Mutating a minibinder against an HTH marR-type domain-containing protein

The target is an HTH marR-type domain-containing protein, or possibly one domain of it.

Target sequence: MKPSQAILASHVGLTGLPGYALRRAANAMMADLAGRLADLDLRISDSAVLQVVGEKTGMTSSEIGTILEIQRANMVPILDRLDAAGLIRREPIDRKSQAIVLTARGRDMLAEIRCVVQKFEDDLMARIPARHRPHFLPALRALMD

Starting binder sequence: SITFEEALRIVKDLSFQFNDEADDLRIKYKGSGEAQEVEAKIQRAQDKFDELMDEFLRRVREQ

Computed backbone of the complex, before any changes:
Amino acid sequence: MKPSQAILASHVGLTGLPGYALRRAANAMMADLAGRLADLDLRISDSAVLQVVGEKTGMTSSEIGTILEIQRANMVPILDRLDAAGLIRREPIDRKSQAIVLTARGRDMLAEIRCVVQKFEDDLMARIPARHRPHFLPALRALMD
Amino acid sequence: SITFEEALRIVKDLSFQFNDEADDLRIKYKGSGEAQEVEAKIQRAQDKFDELMDEFLRRVREQ
């Protein structure tokens, strides 16, 4: 039995604050996703990089980092892990840059990631009362701008 | 002193590092009898981390 977010929220009297609720919901959902990806031996950051590389081949680390809003220094350990796991390889473009490319194992893993992520998103939406589902993503997008 | 913009960059970098370390623990303890306890500890650490980052930003705004 794990403590629920509702118990924690009631203890600090913050239950009615949308900003606090948003942070708690985001933390809970990212923990759920992280747990599912851990079954594949992946961090969320690993999964994000593989998904971006799978959409467009030939990107550099800098381009991937820009898309994902990951700082350059934080991209290094991600790419090193994925390389060591045999999921990506680096291909020279020129003297100073390399393209990040999926290996065959990387493509197989990406297919598994896509399945896990789809199931996670379906389960997330199922937590939302049906009457609120059509408004959920539009409301979140309004906060993202 | 640091600017609020610089402080936000520091918080973003630390948040990324915290999340990556938490994911390492989730991977290490996946499927073990300790997985639920580890997750509970991660969530308590997340709460404390958020409190510390909020306090840091508050102090920067007030300097």

All structures and outcomes here are computed rather than measured, with each mutation's effect inferred from how a predictive model rates the interface.

The first design makes K12M in the binder's first helix, where Lys12 only grazes the target's Glu69. The predicted effect is a looser hold on the target, so the starting sequence remains the current lead. Met12 brushes the target's Gln71 instead. A positive charge near Glu69 may be useful even without close contact, and methionine has none.

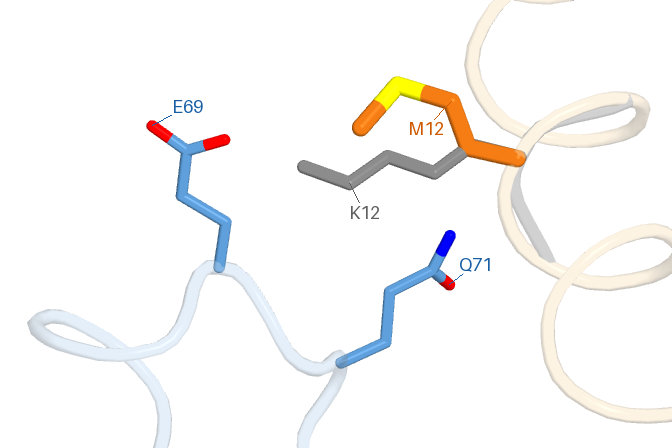
K12M beside target Glu69 and Gln71, with the old side chain in gray, the new one in orange and target residues in blue. Throughout, dashed lines are the polar contacts of just the one model drawn; a bond that most other predictions lack is treated as absent in the text.

Next is D20W. The binder's Asp20, in the same helix, lies against the target's Arg43, forms salt bridges with Arg43 and Arg81, and hydrogen bonds to Ser45. With this mutation, affinity is expected to fall sharply. The model cannot place the variant reliably, but a bulky, neutral ring probably suits this polar, positively charged site much less than a carboxylate does.

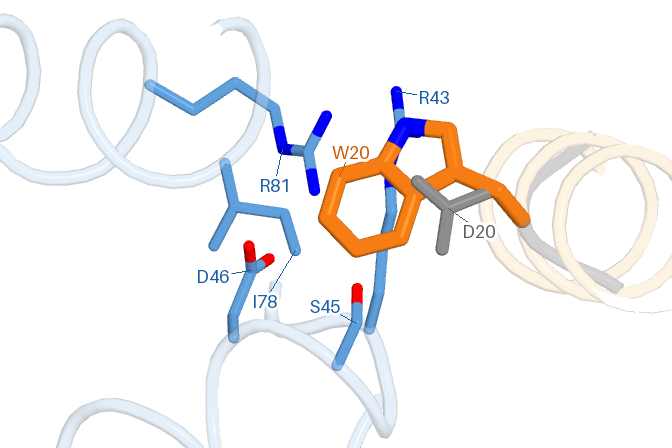
D20W laid onto the earlier design's pose, with target Arg43, Ser45, Asp46, Ile78 and Arg81.

F16T replaces a first-helix phenylalanine that rests on the target's Ser45, Ile70, Asn74 and Ile78. The prediction is a large impairment. No trustworthy bound arrangement emerges, so there are no new contacts to read. Threonine is likely too small to cover the two isoleucines as a flat ring can.

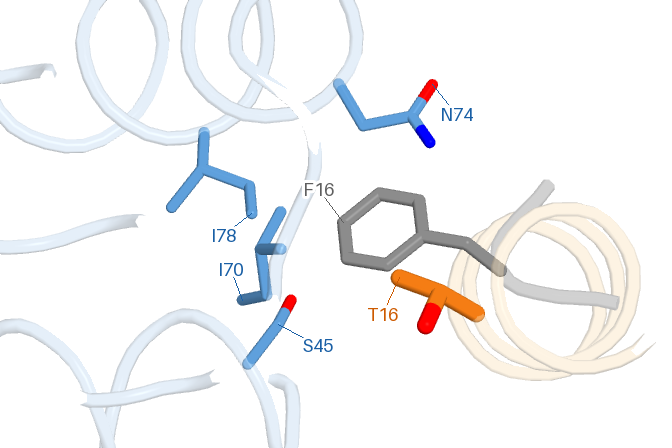
F16T with target Ser45, Ile70, Asn74 and Ile78.

D24G removes a first-helix side chain that forms a salt bridge with the target's Arg43. Placed in the current lead, it shifts predicted binding favorably and is carried forward. Gly24 hardly meets Arg43, while the binder's Asp20 trades its packing on that arginine for a backbone hydrogen bond to it. The binder's Asp47 also loses its salt bridge to the target's Arg24. Lost salt bridges do not readily explain a gain, and glycine usually destabilizes helices, but the extra room may let Arg43 settle more comfortably.

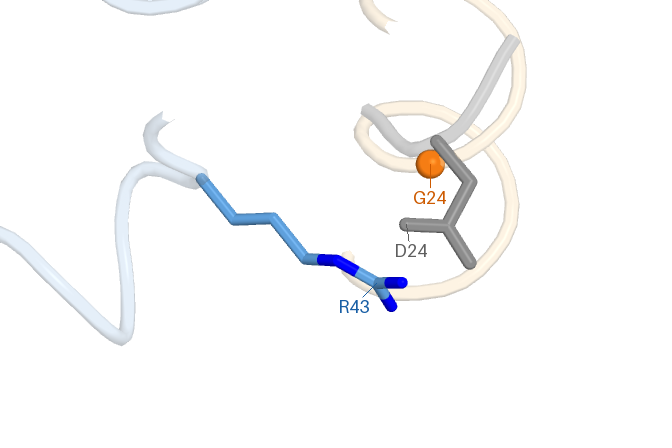
D24G with target Arg43.

R9T changes an arginine early in the first helix that lightly touches the target's Gln71. Given this mutation, the model expects essentially unaltered binding, and the current lead keeps Arg9. Thr9 makes the same faint contact, which suggests that neither length nor charge matters much here.

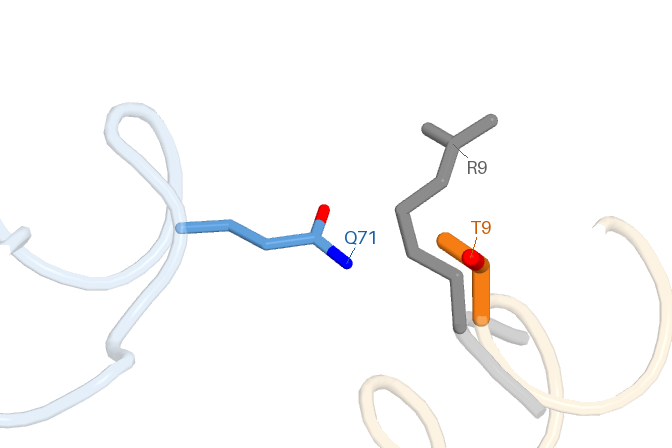
R9T with target Gln71.

K12N returns to the binder's Lys12, which in the current lead forms a salt bridge with the target's Glu69. The modelled hold on the target is looser. Asn12 finds no lasting contact, presumably because it is too short to reach the glutamate and has no charge to attract it.

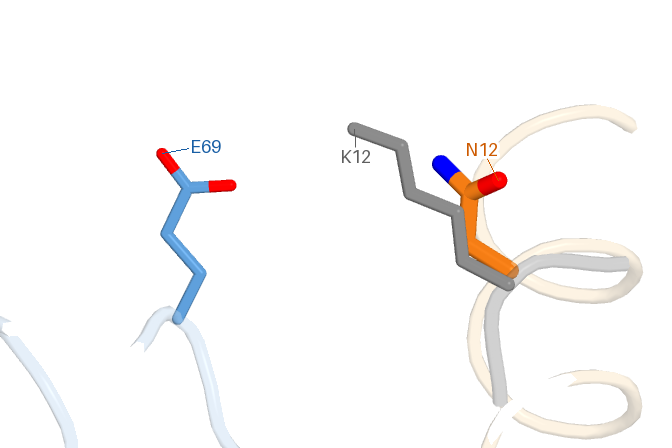
K12N with target Glu69.

I27N alters a residue late in the first helix, where isoleucine nestles against the target's Ala38, Asp41, Leu42 and Arg43. Affinity is predicted to drop steeply. Asn27 keeps the packing on Ala38 alone and hydrogen bonds to the backbone of Leu42. Elsewhere, binder Lys30 now leans on target Asp39, and binder Asp47 regains its salt bridge with target Arg24. These additions apparently cannot replace a well-fitted hydrophobic side chain.

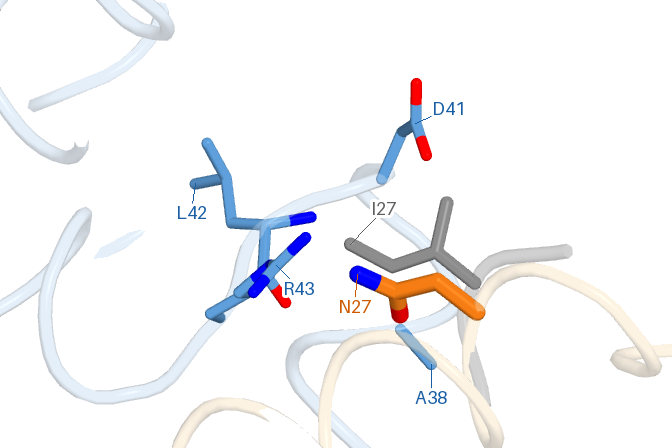
I27N with target Ala38, Asp41, Leu42 and Arg43.

D23A changes a first-helix aspartate that lies against the target's Arg43 and hydrogen bonds to the backbone of Ile44. The computed result is a severe impairment. The variant has no dependable pose, so any explanation rests on the old contacts. Alanine's methyl group cannot accept a hydrogen bond, and that link to the target's backbone may help fix the helix in place.

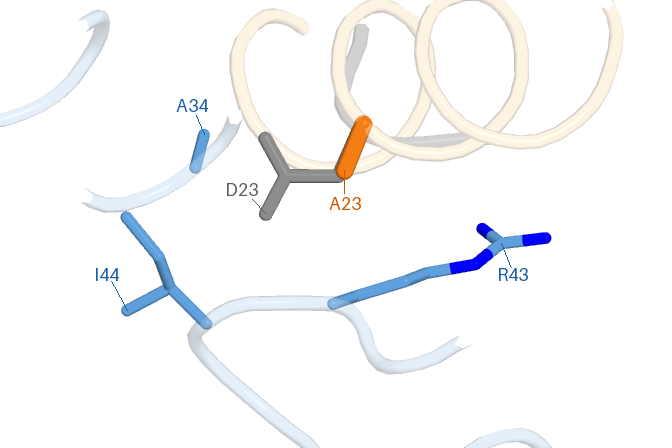
D23A with target Ala34, Arg43 and Ile44.

F16S puts serine where the binder's Phe16 covers the target's Ser45, Ile70, Asn74 and Ile78. In the current lead, it causes a large unfavorable shift in predicted binding. Ser16 has no stable contact with the target, and the return of the salt bridge between binder Asp47 and target Arg24 does not compensate. As with threonine, a small polar side chain probably leaves the hydrophobic patch uncovered.

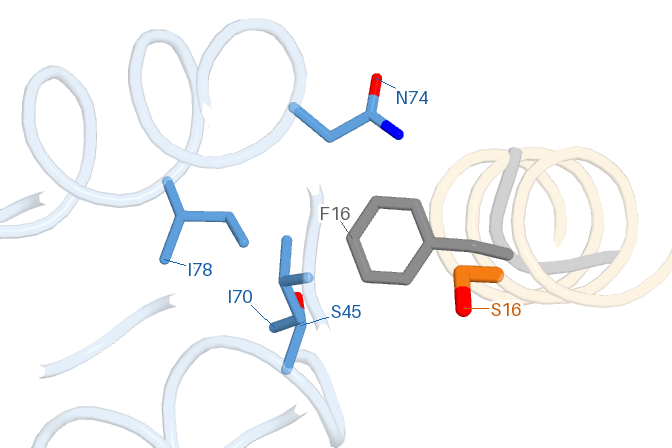
F16S with target Ser45, Ile70, Asn74 and Ile78.

E62Q neutralizes a glutamate at the end of the binder's second helix that has no steady partner on the target. The model expects about the same binding, and the mutation is not kept. Gln62 also stays clear of the target, so this charge seems to matter little to the interface.

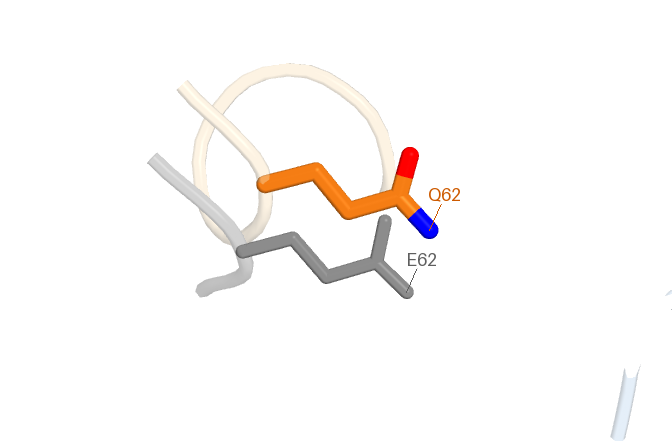
E62Q, with no target residue close enough to be drawn.

F16H swaps the binder's phenylalanine, seated on the target's Ser45, Ile70, Asn74 and Ile78, for histidine. The predicted hold is neither tighter nor looser, and Phe16 stays. His16 packs against Ile70 and Asn74 only. Set beside threonine and serine, this suggests that a flat ring reaching those two residues is what counts, and that the ring can be somewhat polar.

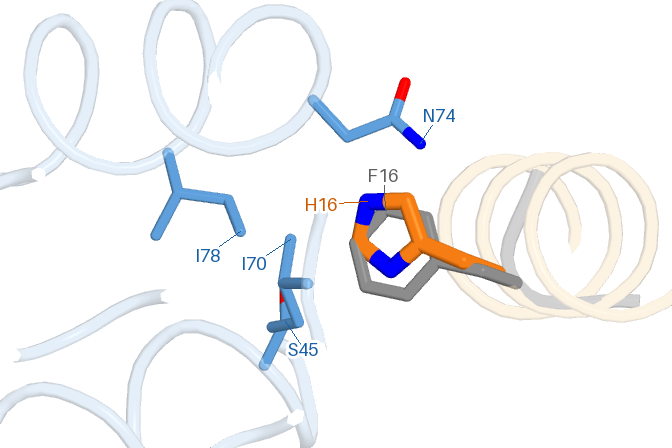
F16H with target Ser45, Ile70, Asn74 and Ile78.

D20T revisits the binder's Asp20, which has salt bridges to the target's Arg43 and Arg81, a hydrogen bond to Ser45 and a backbone hydrogen bond to Arg43. With threonine here, computed affinity decreases greatly. Thr20 retains only the backbone bond, and the binder's Ile27 also loses its packing on Arg43. Threonine and tryptophan differ widely in size yet fare alike, which points to the missing carboxylate as the cause.

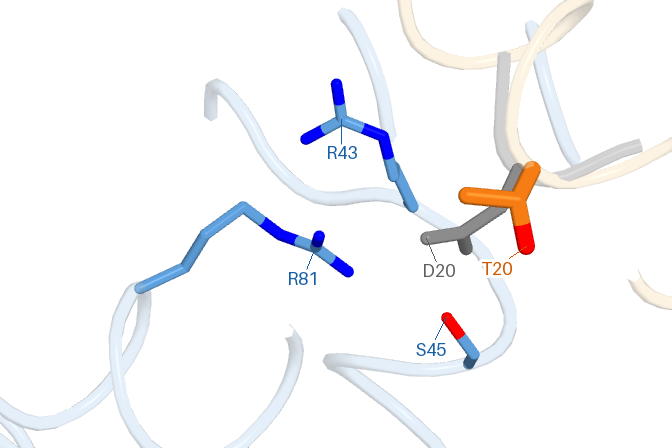
D20T with target Arg43, Ser45 and Arg81.

R26K changes a first-helix arginine that lies across the target's Ala31 and Ala34. This is a predicted impairment. Lys26 still meets Ala34 but no longer packs on Ala31. Since the charge is unchanged, arginine's advantage probably lies in its greater length and broad tip, which can cover more of the target's helix.

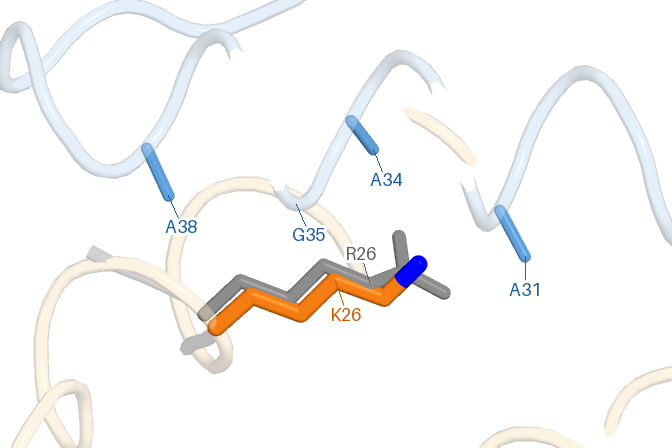
R26K with target Ala31, Ala34, Gly35 and Ala38.

D20E lengthens the binder's Asp20, the partner of the target's Arg43, Ser45 and Arg81, by one methylene group. It shifts modelled binding favorably and joins D24G in the current lead. Glu20 keeps the Arg81 salt bridge, the Ser45 hydrogen bond and the backbone bond to Arg43, but gives up the Arg43 salt bridge. Binder Lys30 gains a hydrogen bond to the backbone of target Asp39, while binder Phe16 comes off Ser45. The longer side chain may present the same charge with better geometry, though the contacts alone do not settle this.

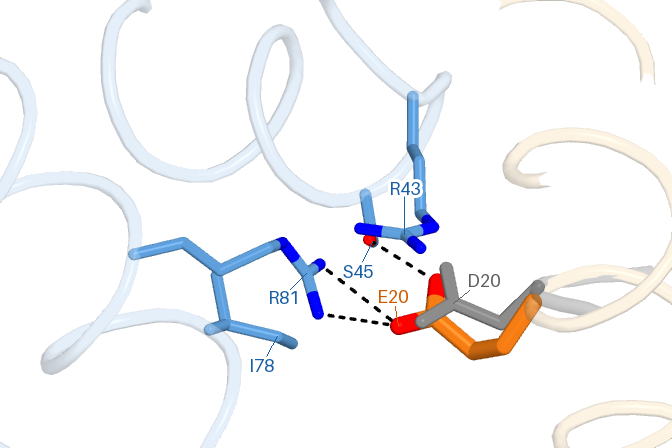
D20E with target Arg43, Ser45, Ile78 and Arg81.

S1H changes the binder's N-terminal serine, a loop residue with no persistent target contact. Given histidine there, the model expects binding to be much as before, and Ser1 is retained. His1 finds no partner either, probably because this end of the chain is too far from the target.

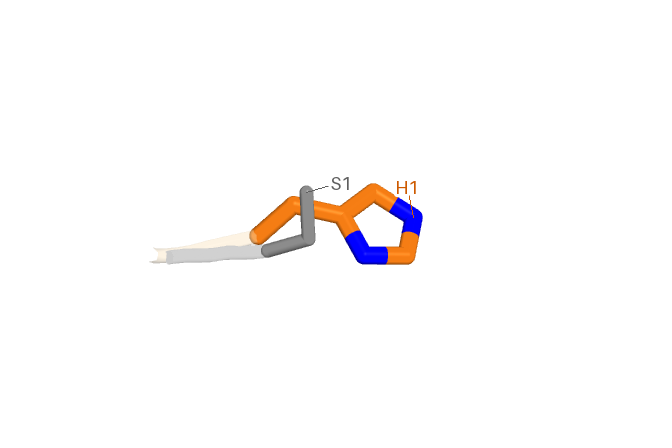
S1H, with no target residue near enough to be shown.

K12L replaces the binder's Lys12, which now packs against the target's Glu69 as well as forming a salt bridge with it. The computed hold is looser. Leu12 makes no steady contact. Binder Glu20 exchanges its backbone bond to target Arg43 for a salt bridge, and binder Lys30 loses its bond to the backbone of target Asp39. Leucine is a good helix former, so the lost charge pair is a likelier cause than a weakened helix.

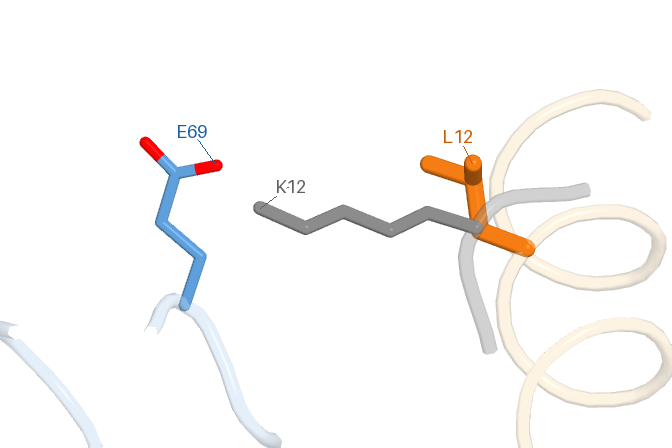
K12L with target Glu69.

K12M is now tried in the current lead, where the binder's lysine has both of those contacts with the target's Glu69. Affinity is again expected to decrease. Met12 has no lasting target contact. Methionine is long and flexible like lysine, which strengthens the inference that the positive charge is what matters.

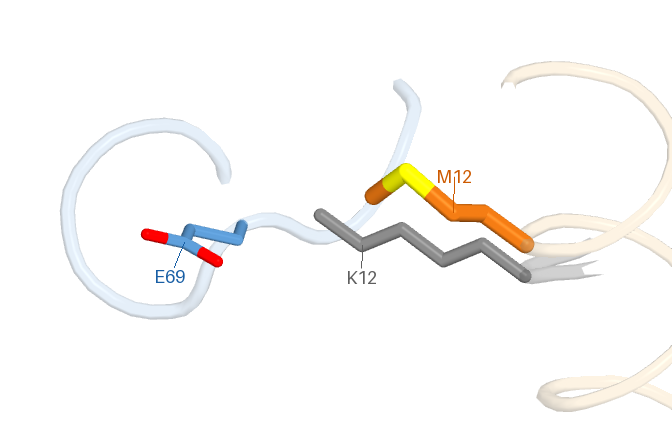
K12M with target Glu69.

I27V takes one carbon from the binder's Ile27, which sits against the target's Ala38, Asp41, Leu42 and Arg43. The model predicts an impairment. Val27 keeps the first three contacts but loses Arg43, which gains a salt bridge with binder Glu20. Binder Lys30 moves onto target Ala38, losing its hydrogen bond to the Asp39 backbone and its salt bridge with Asp41. Valine's penalty is milder than asparagine's, suggesting that both hydrophobicity and full size count here.

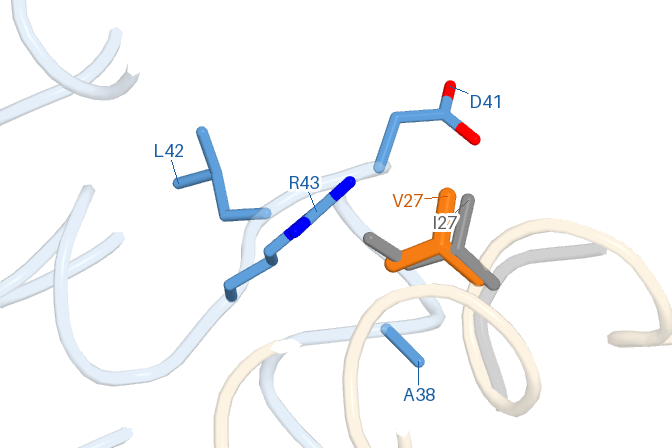
I27V with target Ala38, Asp41, Leu42 and Arg43.

D54E extends a second-helix aspartate that forms a salt bridge with the target's Arg23. Placed in the current lead, it leaves predicted binding about where it was and is not adopted. Glu54 makes the same salt bridge, so the flexible arginine can probably accommodate either length.

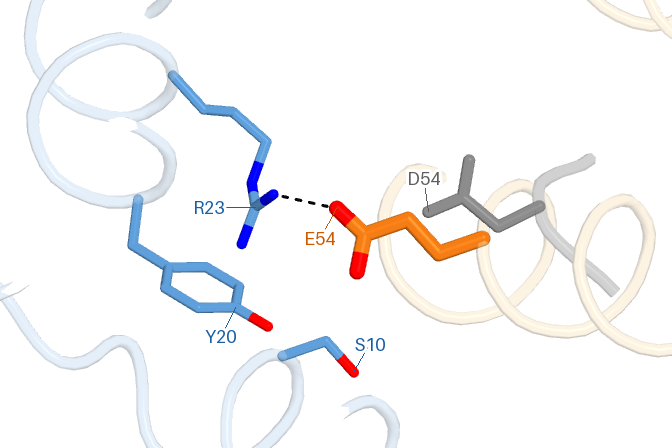
D54E with target Ser10, Tyr20 and Arg23.

The best design overall carries D24G and D20E. It is predicted to bind far better than the starting binder, and its interface is modelled with confidence.

Final binder sequence: SITFEEALRIVKDLSFQFNEEADGLRIKYKGSGEAQEVEAKIQRAQDKFDELMDEFLRRVREQ

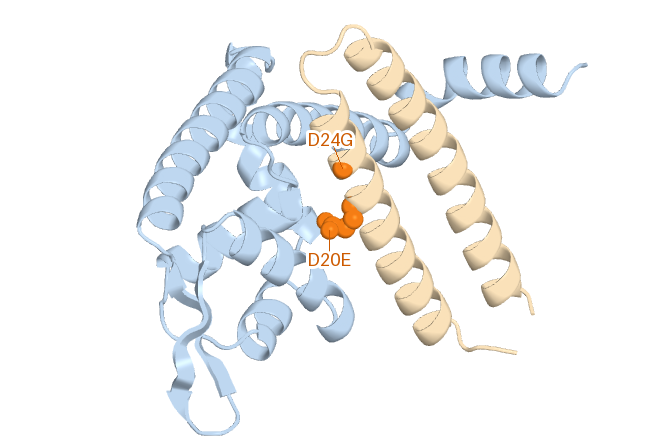
The final complex, with the target in pale blue, the binder in pale orange and the side chains that differ from the start as orange spheres.

For this target, the predictions favor a first helix with two well-placed acidic residues. Binder position 20 needs a carboxylate for the target's Ser45 and Arg81, preferably glutamate, and the binder's Asp23 supplies a hydrogen bond to the backbone of target Ile44. More acid is not automatically better, since glycine is favored over aspartate at binder position 24.

On either side, the predictions favor side chains that cover surface. That means a ring at binder position 16, phenylalanine or histidine, over target Ile70 and Asn74, isoleucine at 27 against target Ala38 and the following loop, and arginine at 26 across target Ala31 and Ala34. Lysine is favored at 12, opposite target Glu69.

In the second helix, either acid at position 54 serves the target's Arg23. The binder's Asp13, Lys30, Gln46 and Asp50 also make modelled contacts, but their importance is untested, while positions 1, 9 and 62 each tolerate the one change tried. The predictions argue most strongly against removing the acid at 20 or 23, or putting a small polar residue at 16 or 27. They also disfavor neutralizing 12 and shortening 26 or 27.